The target is small nuclear ribonucleoprotein E from Bilateria, one of the Sm proteins of the spliceosome. Its site joins a largely hydrophobic stretch of helix to neighbouring strands and loops.

Target sequence: MTYKTENVRKFNLLPINVLFRCLVNKSRIQVWLRDNVNLRIEGTLLGFDEHFNLVLDDAERVEKHKARKMLGRTFVKGESLILVRSIDGASVA

Starting antibody Fv: VH: EVQLVESGGGLVQPGGSLRLSCAASGFTSGYYDDNWVRQAPGKGLEWVSYISQDGDFTYYADSVKGRFTISRDNAKNSLYLQMNSLRAEDTAVYYCARINYRLRRGYAFDHWGQGTLVTVSS VL: DIQLTQSPSSLSASVGDRVTITCQASQDIGSNLNWYQQKPGKAPKLLIYDASTLHTGVPSRFSGSGSGTDFTFTISSLQPEDIATYYCQQGLGIFKTTFGGGTKVEIK

This is the structural model for those sequences.
Amino acid sequence: MTYKTENVRKFNLLPINVLFRCLVNKSRIQVWLRDNVNLRIEGTLLGFDEHFNLVLDDAERVEKHKARKMLGRTFVKGESLILVRSIDGASVA
Amino acid sequence: EVQLVESGGGLVQPGGSLRLSCAASGFTSGYYDDNWVRQAPGKGLEWVSYISQDGDFTYYADSVKGRFTISRDNAKNSLYLQMNSLRAEDTAVYYCARINYRLRRGYAFDHWGQGTLVTVSS
Amino acid sequence: DIQLTQSPSSLSASVGDRVTITCQASQDIGSNLNWYQQKPGKAPKLLIYDASTLHTGVPSRFSGSGSGTDFTFTISSLQPEDIATYYCQQGLGIFKTTFGGGTKVEIK
């Protein structure tokens, strides 16, 4: 039986651990939204709660084939989240 | 000179209400997020509530959720804490504290008022 | 939910002594730790932010170090005006901050 390394293992981290690490490292994150699979929101994580509601700063709306739109400080409801990931390990200027 | 001045403290019975105010003066233009932090007599510091500069984002400690409401009036350079359903364990000195996180990130409270005492007792 | 444990809870030292206070976080918080001084009857005053950065106007005898879970605050030569309670605070985000239990410093 052959083991495979899959992209699924990159996403097997508990969501709270990802959010906490991003908060500690002041990482820029990307969130995927349940009600619009073509929409991404990117921003610096300022805080989150036990319901995975997020506050992002310097947020951008990212849509396929569209220019990025600056959103500023943005609240994202936890019930709308599919996925959260870090898009780099350093602060974005 | 920059100042934060709290007012509105006093003696109140359990179940009562009180409204605290915090007046800010001498601060330059910039982004300021405001907080209430309390300290029971002889005890340590406890964060109570947060409000963003535009007032759109508020958060509360679990011990006060549903009973306390933070608000601000930027035209008056004022921060408020409406405290309802007060309990003996709410007895504390209440400080307003300010973060100017746009200038220096670190979420440290770089300015504090002198505090106002709230006593909840029958 | 980040717990901060300060040690010791109190200490007495002589003028000129080196004083060391520790703060342990229940989880890795990077450098997101701040230190405050509170003199009796007064509001807290920020001394050090981001683990080791001295706030404007704070005397150089105060210093901080550490990252992750273990942090140290040092007064290199204790002065009479340093009688106070010192608090650590985790500054991870814009809300849900927590404070250590405090360390009371007295002069022998």

Numbering is sequential along each chain. The site includes target Phe20, Leu23 and Val24 on the helix, Leu46 to Asp49, Val55 and Phe75 on strands, and Lys26 and Arg73 in loops. Every structure and binding effect here is computed, not measured. Each mutant is built on and compared with the incumbent, the best design so far.

Is predicted binding enhanced by light-chain Gly93 to Asp?

Result: No, it is greatly diminished. This CDR-L3 glycine just brushes target Leu23 and Leu46, and the mutant cannot be placed with confidence. A carboxylate probably sits poorly beside these leucines.

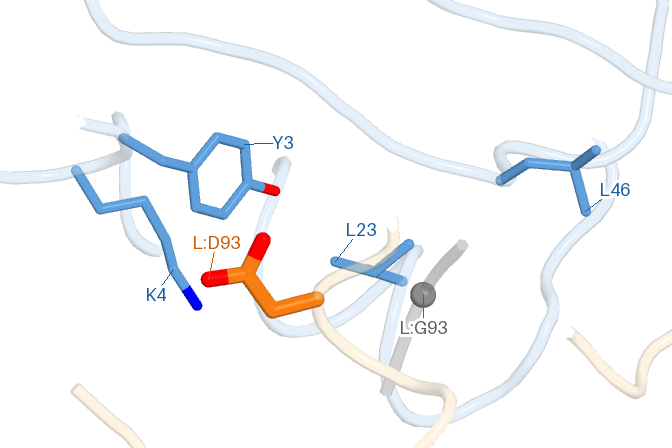
Light-chain Gly93 to Asp near target Leu23 and Leu46, with the old side chain gray, the new one orange and target residues blue. The close-ups each come from a single predicted structure, whose polar contacts are dashed; the text follows the consensus of the predictions, so the two can differ.

True or false: light-chain Leu92 to Phe would boost the binder's predicted affinity.

Result: False; predicted affinity goes down sharply. The CDR-L3 leucine rests against target Phe20, Leu23 and Val24, whereas the mutant has no reliable binding arrangement. A rigid ring may fit this helical patch less well than a smaller, branched side chain.

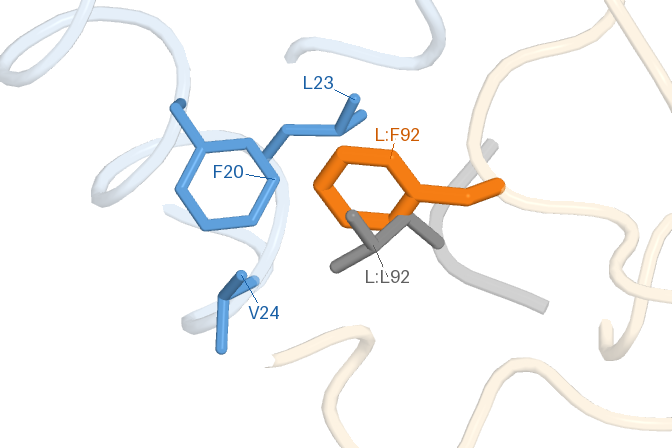
Light-chain Leu92 to Phe beside target Phe20, Leu23 and Val24.

Could heavy-chain Arg105 to Gly with light-chain Phe95 to Ser give a tighter modelled hold?

Result: No, a looser hold is predicted. The CDR-H3 arginine has no steady contact, but the CDR-L3 phenylalanine covers target Gly47 and Phe48. The mutant's placement is uncertain. Losing the ring is a plausible cause, though neither mutation is tested alone.

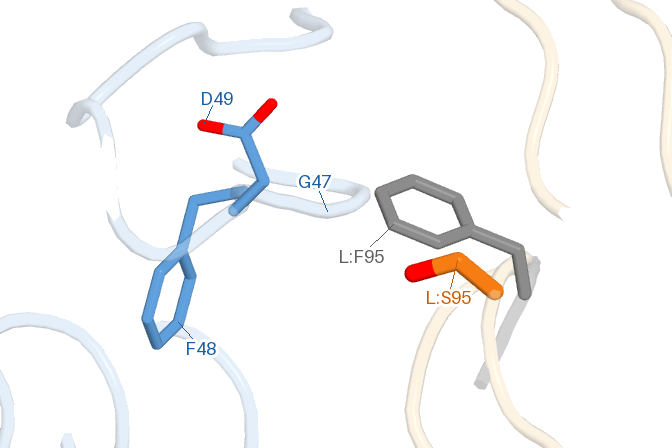
Light-chain Phe95 to Ser beside target Gly47, Phe48 and Asp49.

Should I prioritize heavy-chain Tyr101 to Phe with light-chain Asn32 to Val?

Result: No, deprioritize it; predicted binding falls steeply. The CDR-H3 tyrosine lies against target Arg73 and hydrogen-bonds to it, while the CDR-L1 asparagine bonds to target Lys26 and the Val24 backbone. Both replacements remove hydrogen-bonding groups, and no dependable complex emerges to show which matters.

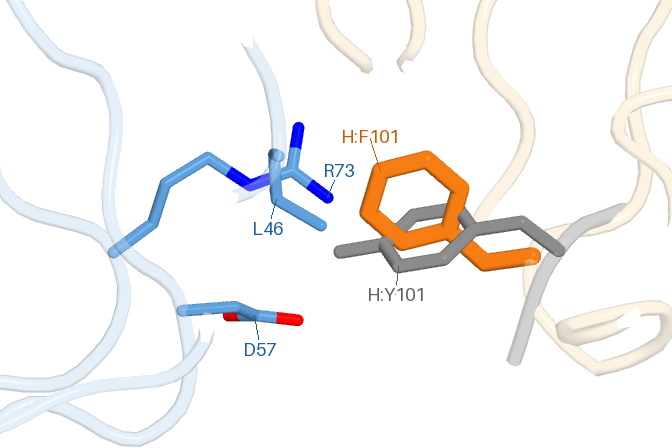
Heavy-chain Tyr101 to Phe, overlaid on the incumbent's pose, near target Leu46, Asp57 and Arg73.

Is predicted binding enhanced by light-chain Ile29 to Gly with light-chain Leu92 to Phe?

Result: No, it is diminished. The CDR-L1 isoleucine grazes target Phe20 and Val24, on the patch the leucine covers. As with the phenylalanine alone, the binder finds no convincing position, so trimming the isoleucine does not appear to make the ring useful.

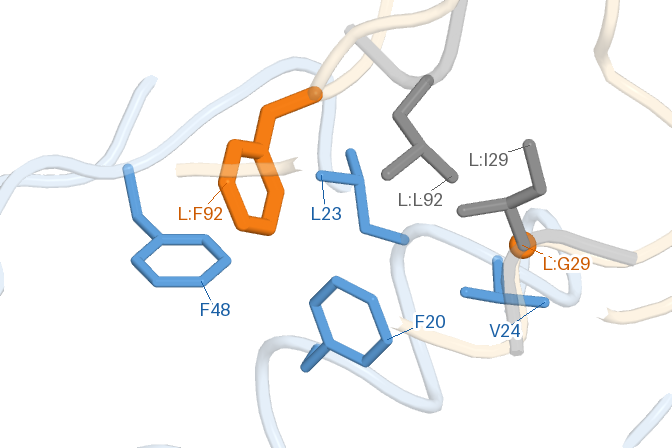
Light-chain Leu92 to Phe and Ile29 to Gly, overlaid on the incumbent's pose, near target Phe20, Leu23 and Val24.

True or false: heavy-chain Tyr50 to Arg with light-chain Asn32 to Ser would boost predicted affinity.

Result: False; predicted affinity goes far down. The CDR-H2 tyrosine hydrogen-bonds to target Arg73, which another arginine might repel. Serine may also be too short to keep the asparagine's bonds to target Val24 and Lys26. With the mutant's position unsettled, both ideas remain inferences.

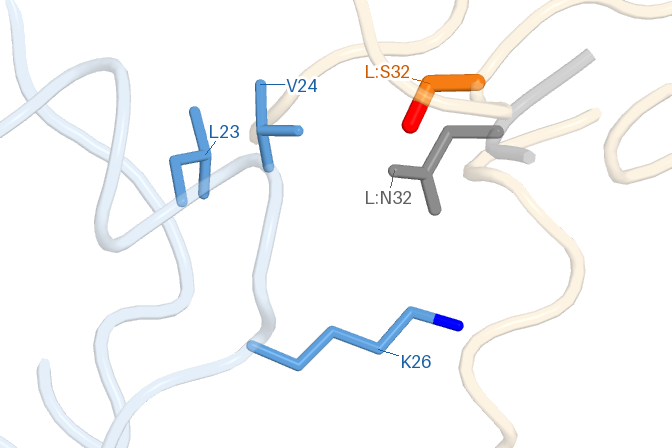
Light-chain Asn32 to Ser beside target Leu23, Val24 and Lys26.

Could heavy-chain Asp34 to Met with heavy-chain Tyr101 to Leu give a tighter modelled hold?

Result: Yes, a tighter hold is predicted, and this becomes the incumbent. Heavy-chain position 34, in CDR-H1, has no steady contact before or after. The leucine gives up the tyrosine's hydrogen bond and only skims target Arg73, so that bond seems dispensable here. The contacts do not explain the gain.

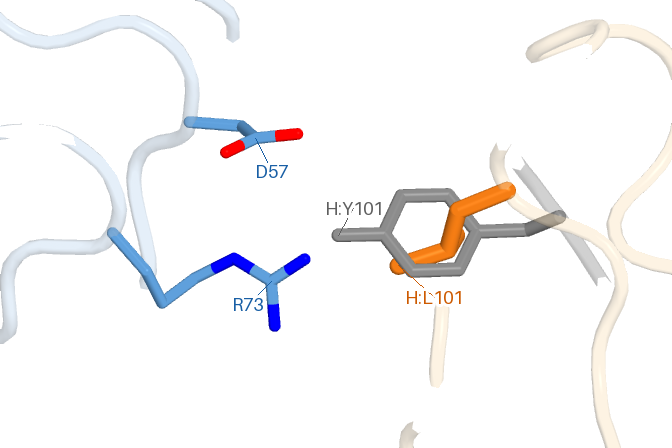
Heavy-chain Tyr101 to Leu near target Asp57 and Arg73.

Should I prioritize heavy-chain Asp33 to Trp with light-chain Gly93 to Ser?

Result: No, deprioritize it; predicted binding falls heavily. The CDR-H1 aspartate forms a salt bridge with target Arg73 that tryptophan cannot make, and serine adds a polar group near target Leu23 and Leu46. Either could explain why the mutant lacks a trustworthy placement.

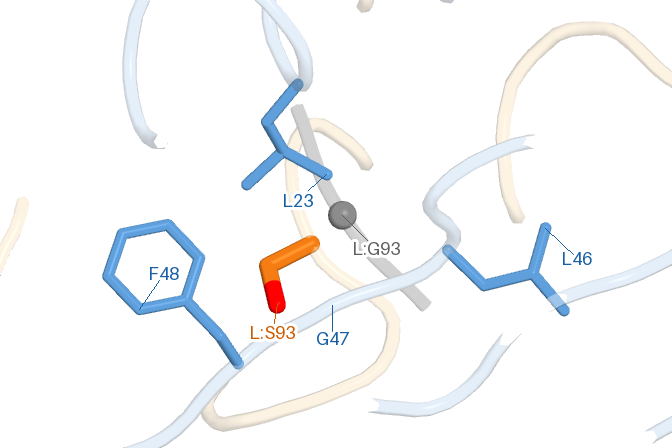
Light-chain Gly93 to Ser near target Leu23, Leu46, Gly47 and Phe48.

Is predicted binding enhanced by light-chain Phe95 to Tyr?

Result: No, it is diminished. The ring still covers target Gly47 and Phe48, and the tyrosine adds a hydrogen bond to the Phe48 backbone. That bond may not repay the cost of taking a hydroxyl out of water.

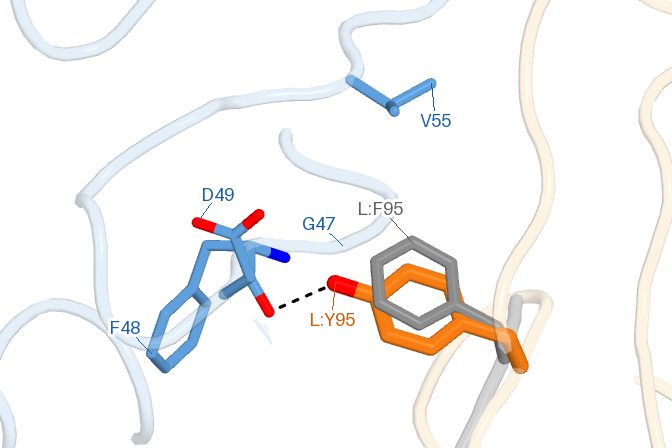
Light-chain Phe95 to Tyr beside target Gly47, Phe48, Asp49 and Val55.

True or false: light-chain Thr97 to Pro would boost predicted affinity.

Result: True, predicted affinity goes up, and the proline is carried forward. Neither residue steadily touches the target, but nearby light-chain Phe95 gains packing against target Asp49 and Val55. Proline restricts the backbone and may hold CDR-L3 in a shape that presents the ring better.

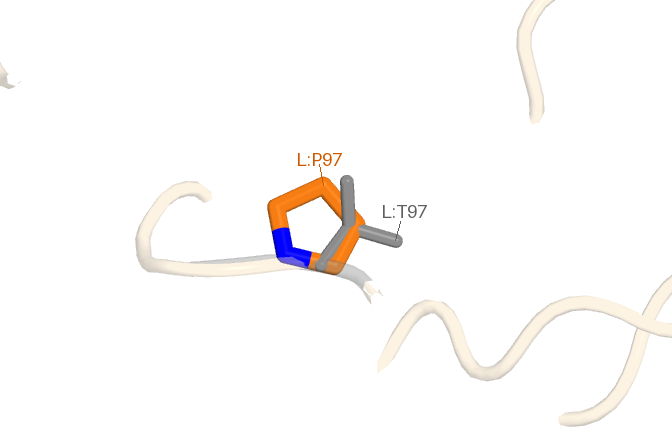
Light-chain Thr97 to Pro, with no target residue close enough to draw.

Could light-chain Asp28 to Ser with light-chain Gly93 to Phe give a tighter modelled hold?

Result: No, a looser hold is predicted. In CDR-L1, serine and aspartate alike only graze target Phe20 and Val24. The phenylalanine reaches target Phe20, Leu23, Gly47 and Phe48, but light-chain Asn32 loses its bond to the target Val24 backbone. Target Lys26 also loses its contacts with heavy-chain Tyr107 and the light-chain Leu92 backbone. The added bulk may displace its neighbours.

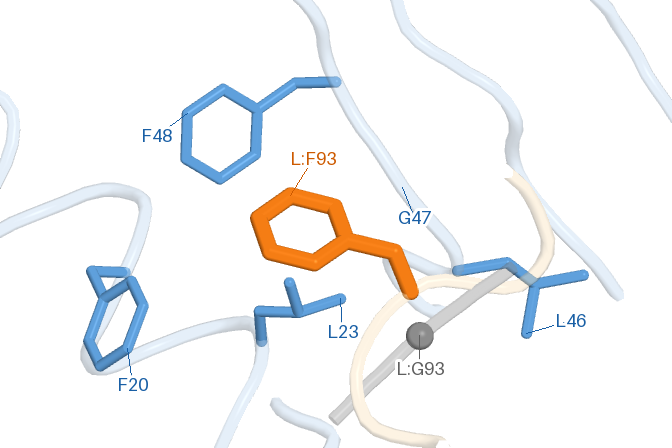
Light-chain Gly93 to Phe among target Phe20, Leu23, Leu46, Gly47 and Phe48.

Should I prioritize light-chain Phe95 to Thr?

Result: No, deprioritize it; predicted binding falls. Packing across target Gly47, Phe48, Asp49 and Val55 is traded for a hydrogen bond to the Phe48 backbone. Together with the serine and tyrosine mutants, this suggests that the strand surface prefers a broad, nonpolar partner.

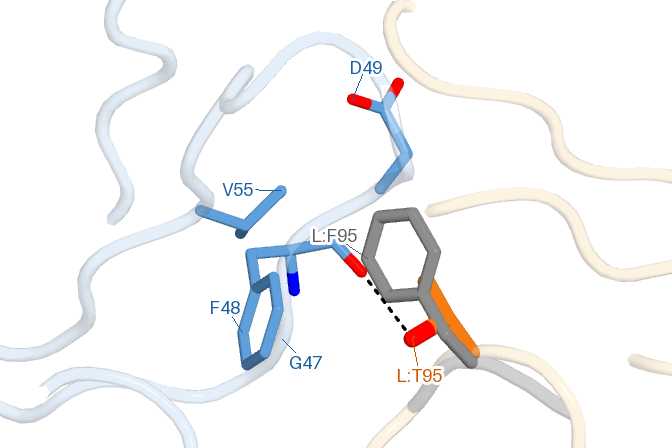
Light-chain Phe95 to Thr beside target Gly47, Phe48, Asp49 and Val55.

Is predicted binding enhanced by heavy-chain Ser29 to Phe with heavy-chain Ile99 to Leu?

Result: Yes, it is enhanced, and both mutations join the incumbent. These CDR-H1 and CDR-H3 positions have no lasting target contact in either design, and the light-chain Leu92 backbone loses its bond to target Lys26. The contacts leave the improvement unexplained, although loop shape might contribute.

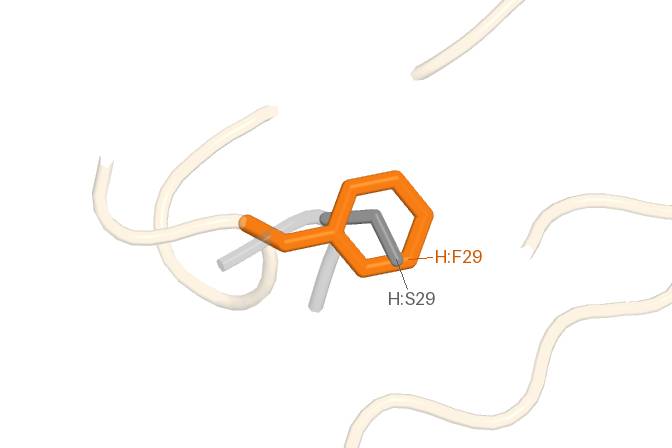
Heavy-chain Ser29 to Phe, with no target residue near enough to show.

True or false: heavy-chain Tyr107 to Lys would boost predicted affinity.

Result: False; predicted affinity drops sharply. The CDR-H3 tyrosine lies against target Lys26 and Leu46, whereas lysine brings a positive charge close to target Arg73. Light-chain Asp50 gains a salt bridge to target Lys26, but light-chain Asn32 loses its bond there. Heavy-chain Phe57 no longer rests on target Arg73, and light-chain Asp28 loses its salt bridge to target Arg21. Repulsion and lost packing probably unsettle the interface.

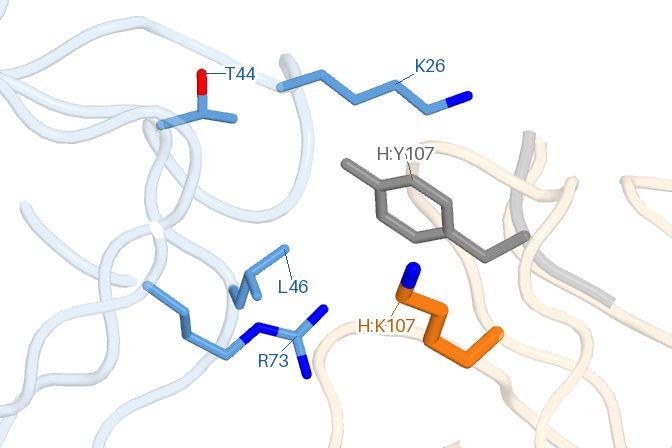
Heavy-chain Tyr107 to Lys near target Lys26, Thr44, Leu46 and Arg73.

Could light-chain Gly30 to Ile give a tighter modelled hold?

Result: No, a much looser hold is predicted. This CDR-L1 glycine lightly touches target Val24, and the mutant cannot be reliably positioned. Isoleucine may crowd the helix or resist a backbone shape that glycine allows.

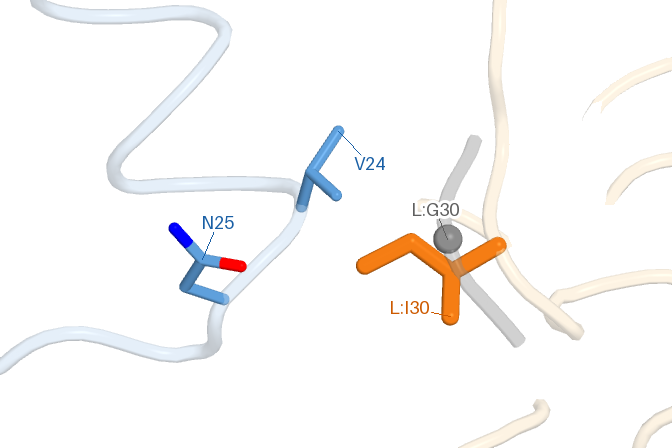
Light-chain Gly30 to Ile beside target Val24 and Asn25.

Should I prioritize heavy-chain Asp33 to Ile with heavy-chain Tyr59 to Phe?

Result: No, deprioritize it; predicted binding falls steeply. Isoleucine cannot keep the salt bridge to target Arg73, while phenylalanine drops the hydroxyl of a CDR-H2 tyrosine resting on target Val55. No convincing complex emerges. The lost charge seems the likelier cause, but it is not isolated.

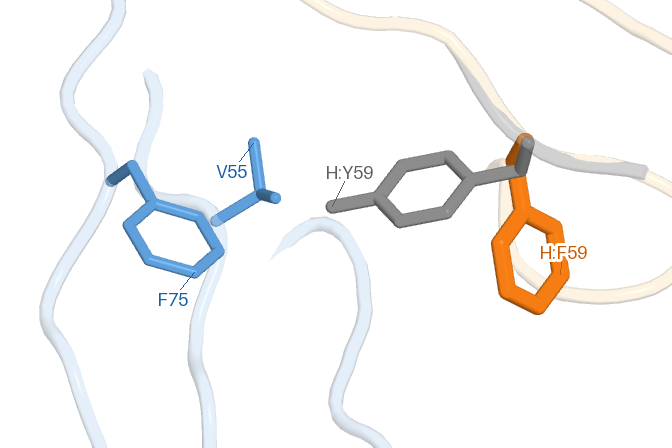
Heavy-chain Tyr59 to Phe, overlaid on the incumbent's pose, near target Val55 and Phe75.

Is predicted binding enhanced by heavy-chain Leu101 to Asp with light-chain Asn32 to Leu?

Result: No, it is greatly diminished. In the incumbent, heavy-chain Leu101 now nestles against target Leu46, and the asparagine bonds to target Lys26 and the Val24 backbone. The mutant's placement is doubtful. Both swaps look mismatched, putting charge at a nonpolar contact and hydrocarbon at a polar one.

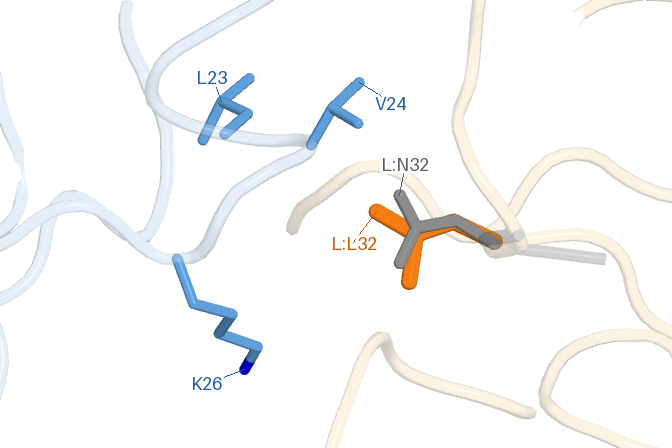
Light-chain Asn32 to Leu beside target Leu23, Val24 and Lys26.

The best design carries heavy-chain Ser29 to Phe, Asp34 to Met, Ile99 to Leu and Tyr101 to Leu, plus light-chain Thr97 to Pro. Its predicted binding is far better than the starting design's, with moderate confidence in the modelled interface.

Final sequence: VH: EVQLVESGGGLVQPGGSLRLSCAASGFTFGYYDMNWVRQAPGKGLEWVSYISQDGDFTYYADSVKGRFTISRDNAKNSLYLQMNSLRAEDTAVYYCARLNLRLRRGYAFDHWGQGTLVTVSS VL: DIQLTQSPSSLSASVGDRVTITCQASQDIGSNLNWYQQKPGKAPKLLIYDASTLHTGVPSRFSGSGSGTDFTFTISSLQPEDIATYYCQQGLGIFKPTFGGGTKVEIK

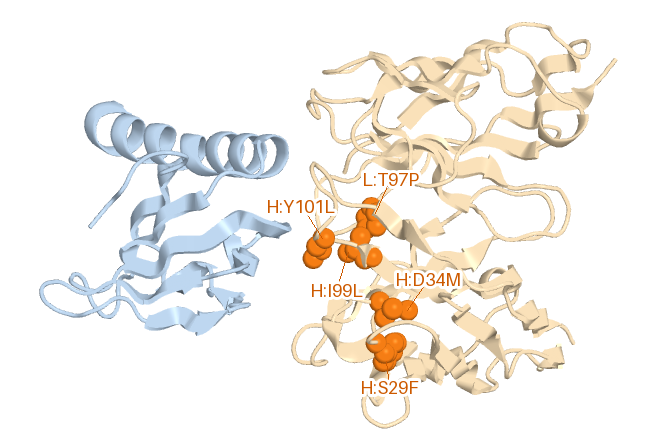
The final complex, with the target pale blue, the binder pale orange and side chains that differ from the start as orange spheres.

The predictions favor nonpolar cover for the target's helix and strands. Light-chain Leu92 sits on target Phe20, Leu23 and Val24, and light-chain Phe95 ends up against target Asp49. Light-chain Ile94 covers target Leu46 and Val55 and pairs its backbone with that of Leu46, a residue also met by heavy-chain Leu101 and Tyr107.

Around this patch they favor matched polar partners: acidic heavy-chain Asp33 and hydrogen-bonding heavy-chain Tyr50 for target Arg73, light-chain Asp28 for target Arg21, and the amide of light-chain Asn32 for target Val24 and Lys26. These positions are only mutated alongside others, so their individual importance is inferred.

The predictions disfavor replacing light-chain Gly30 or Gly93, a ring at light-chain position 92, hydroxyl-bearing side chains at light-chain position 95, and positive charge near target Arg73. Every predicted gain includes a mutation with no steady target contact, which argues for keeping the central contacts and exploring the loop positions around them.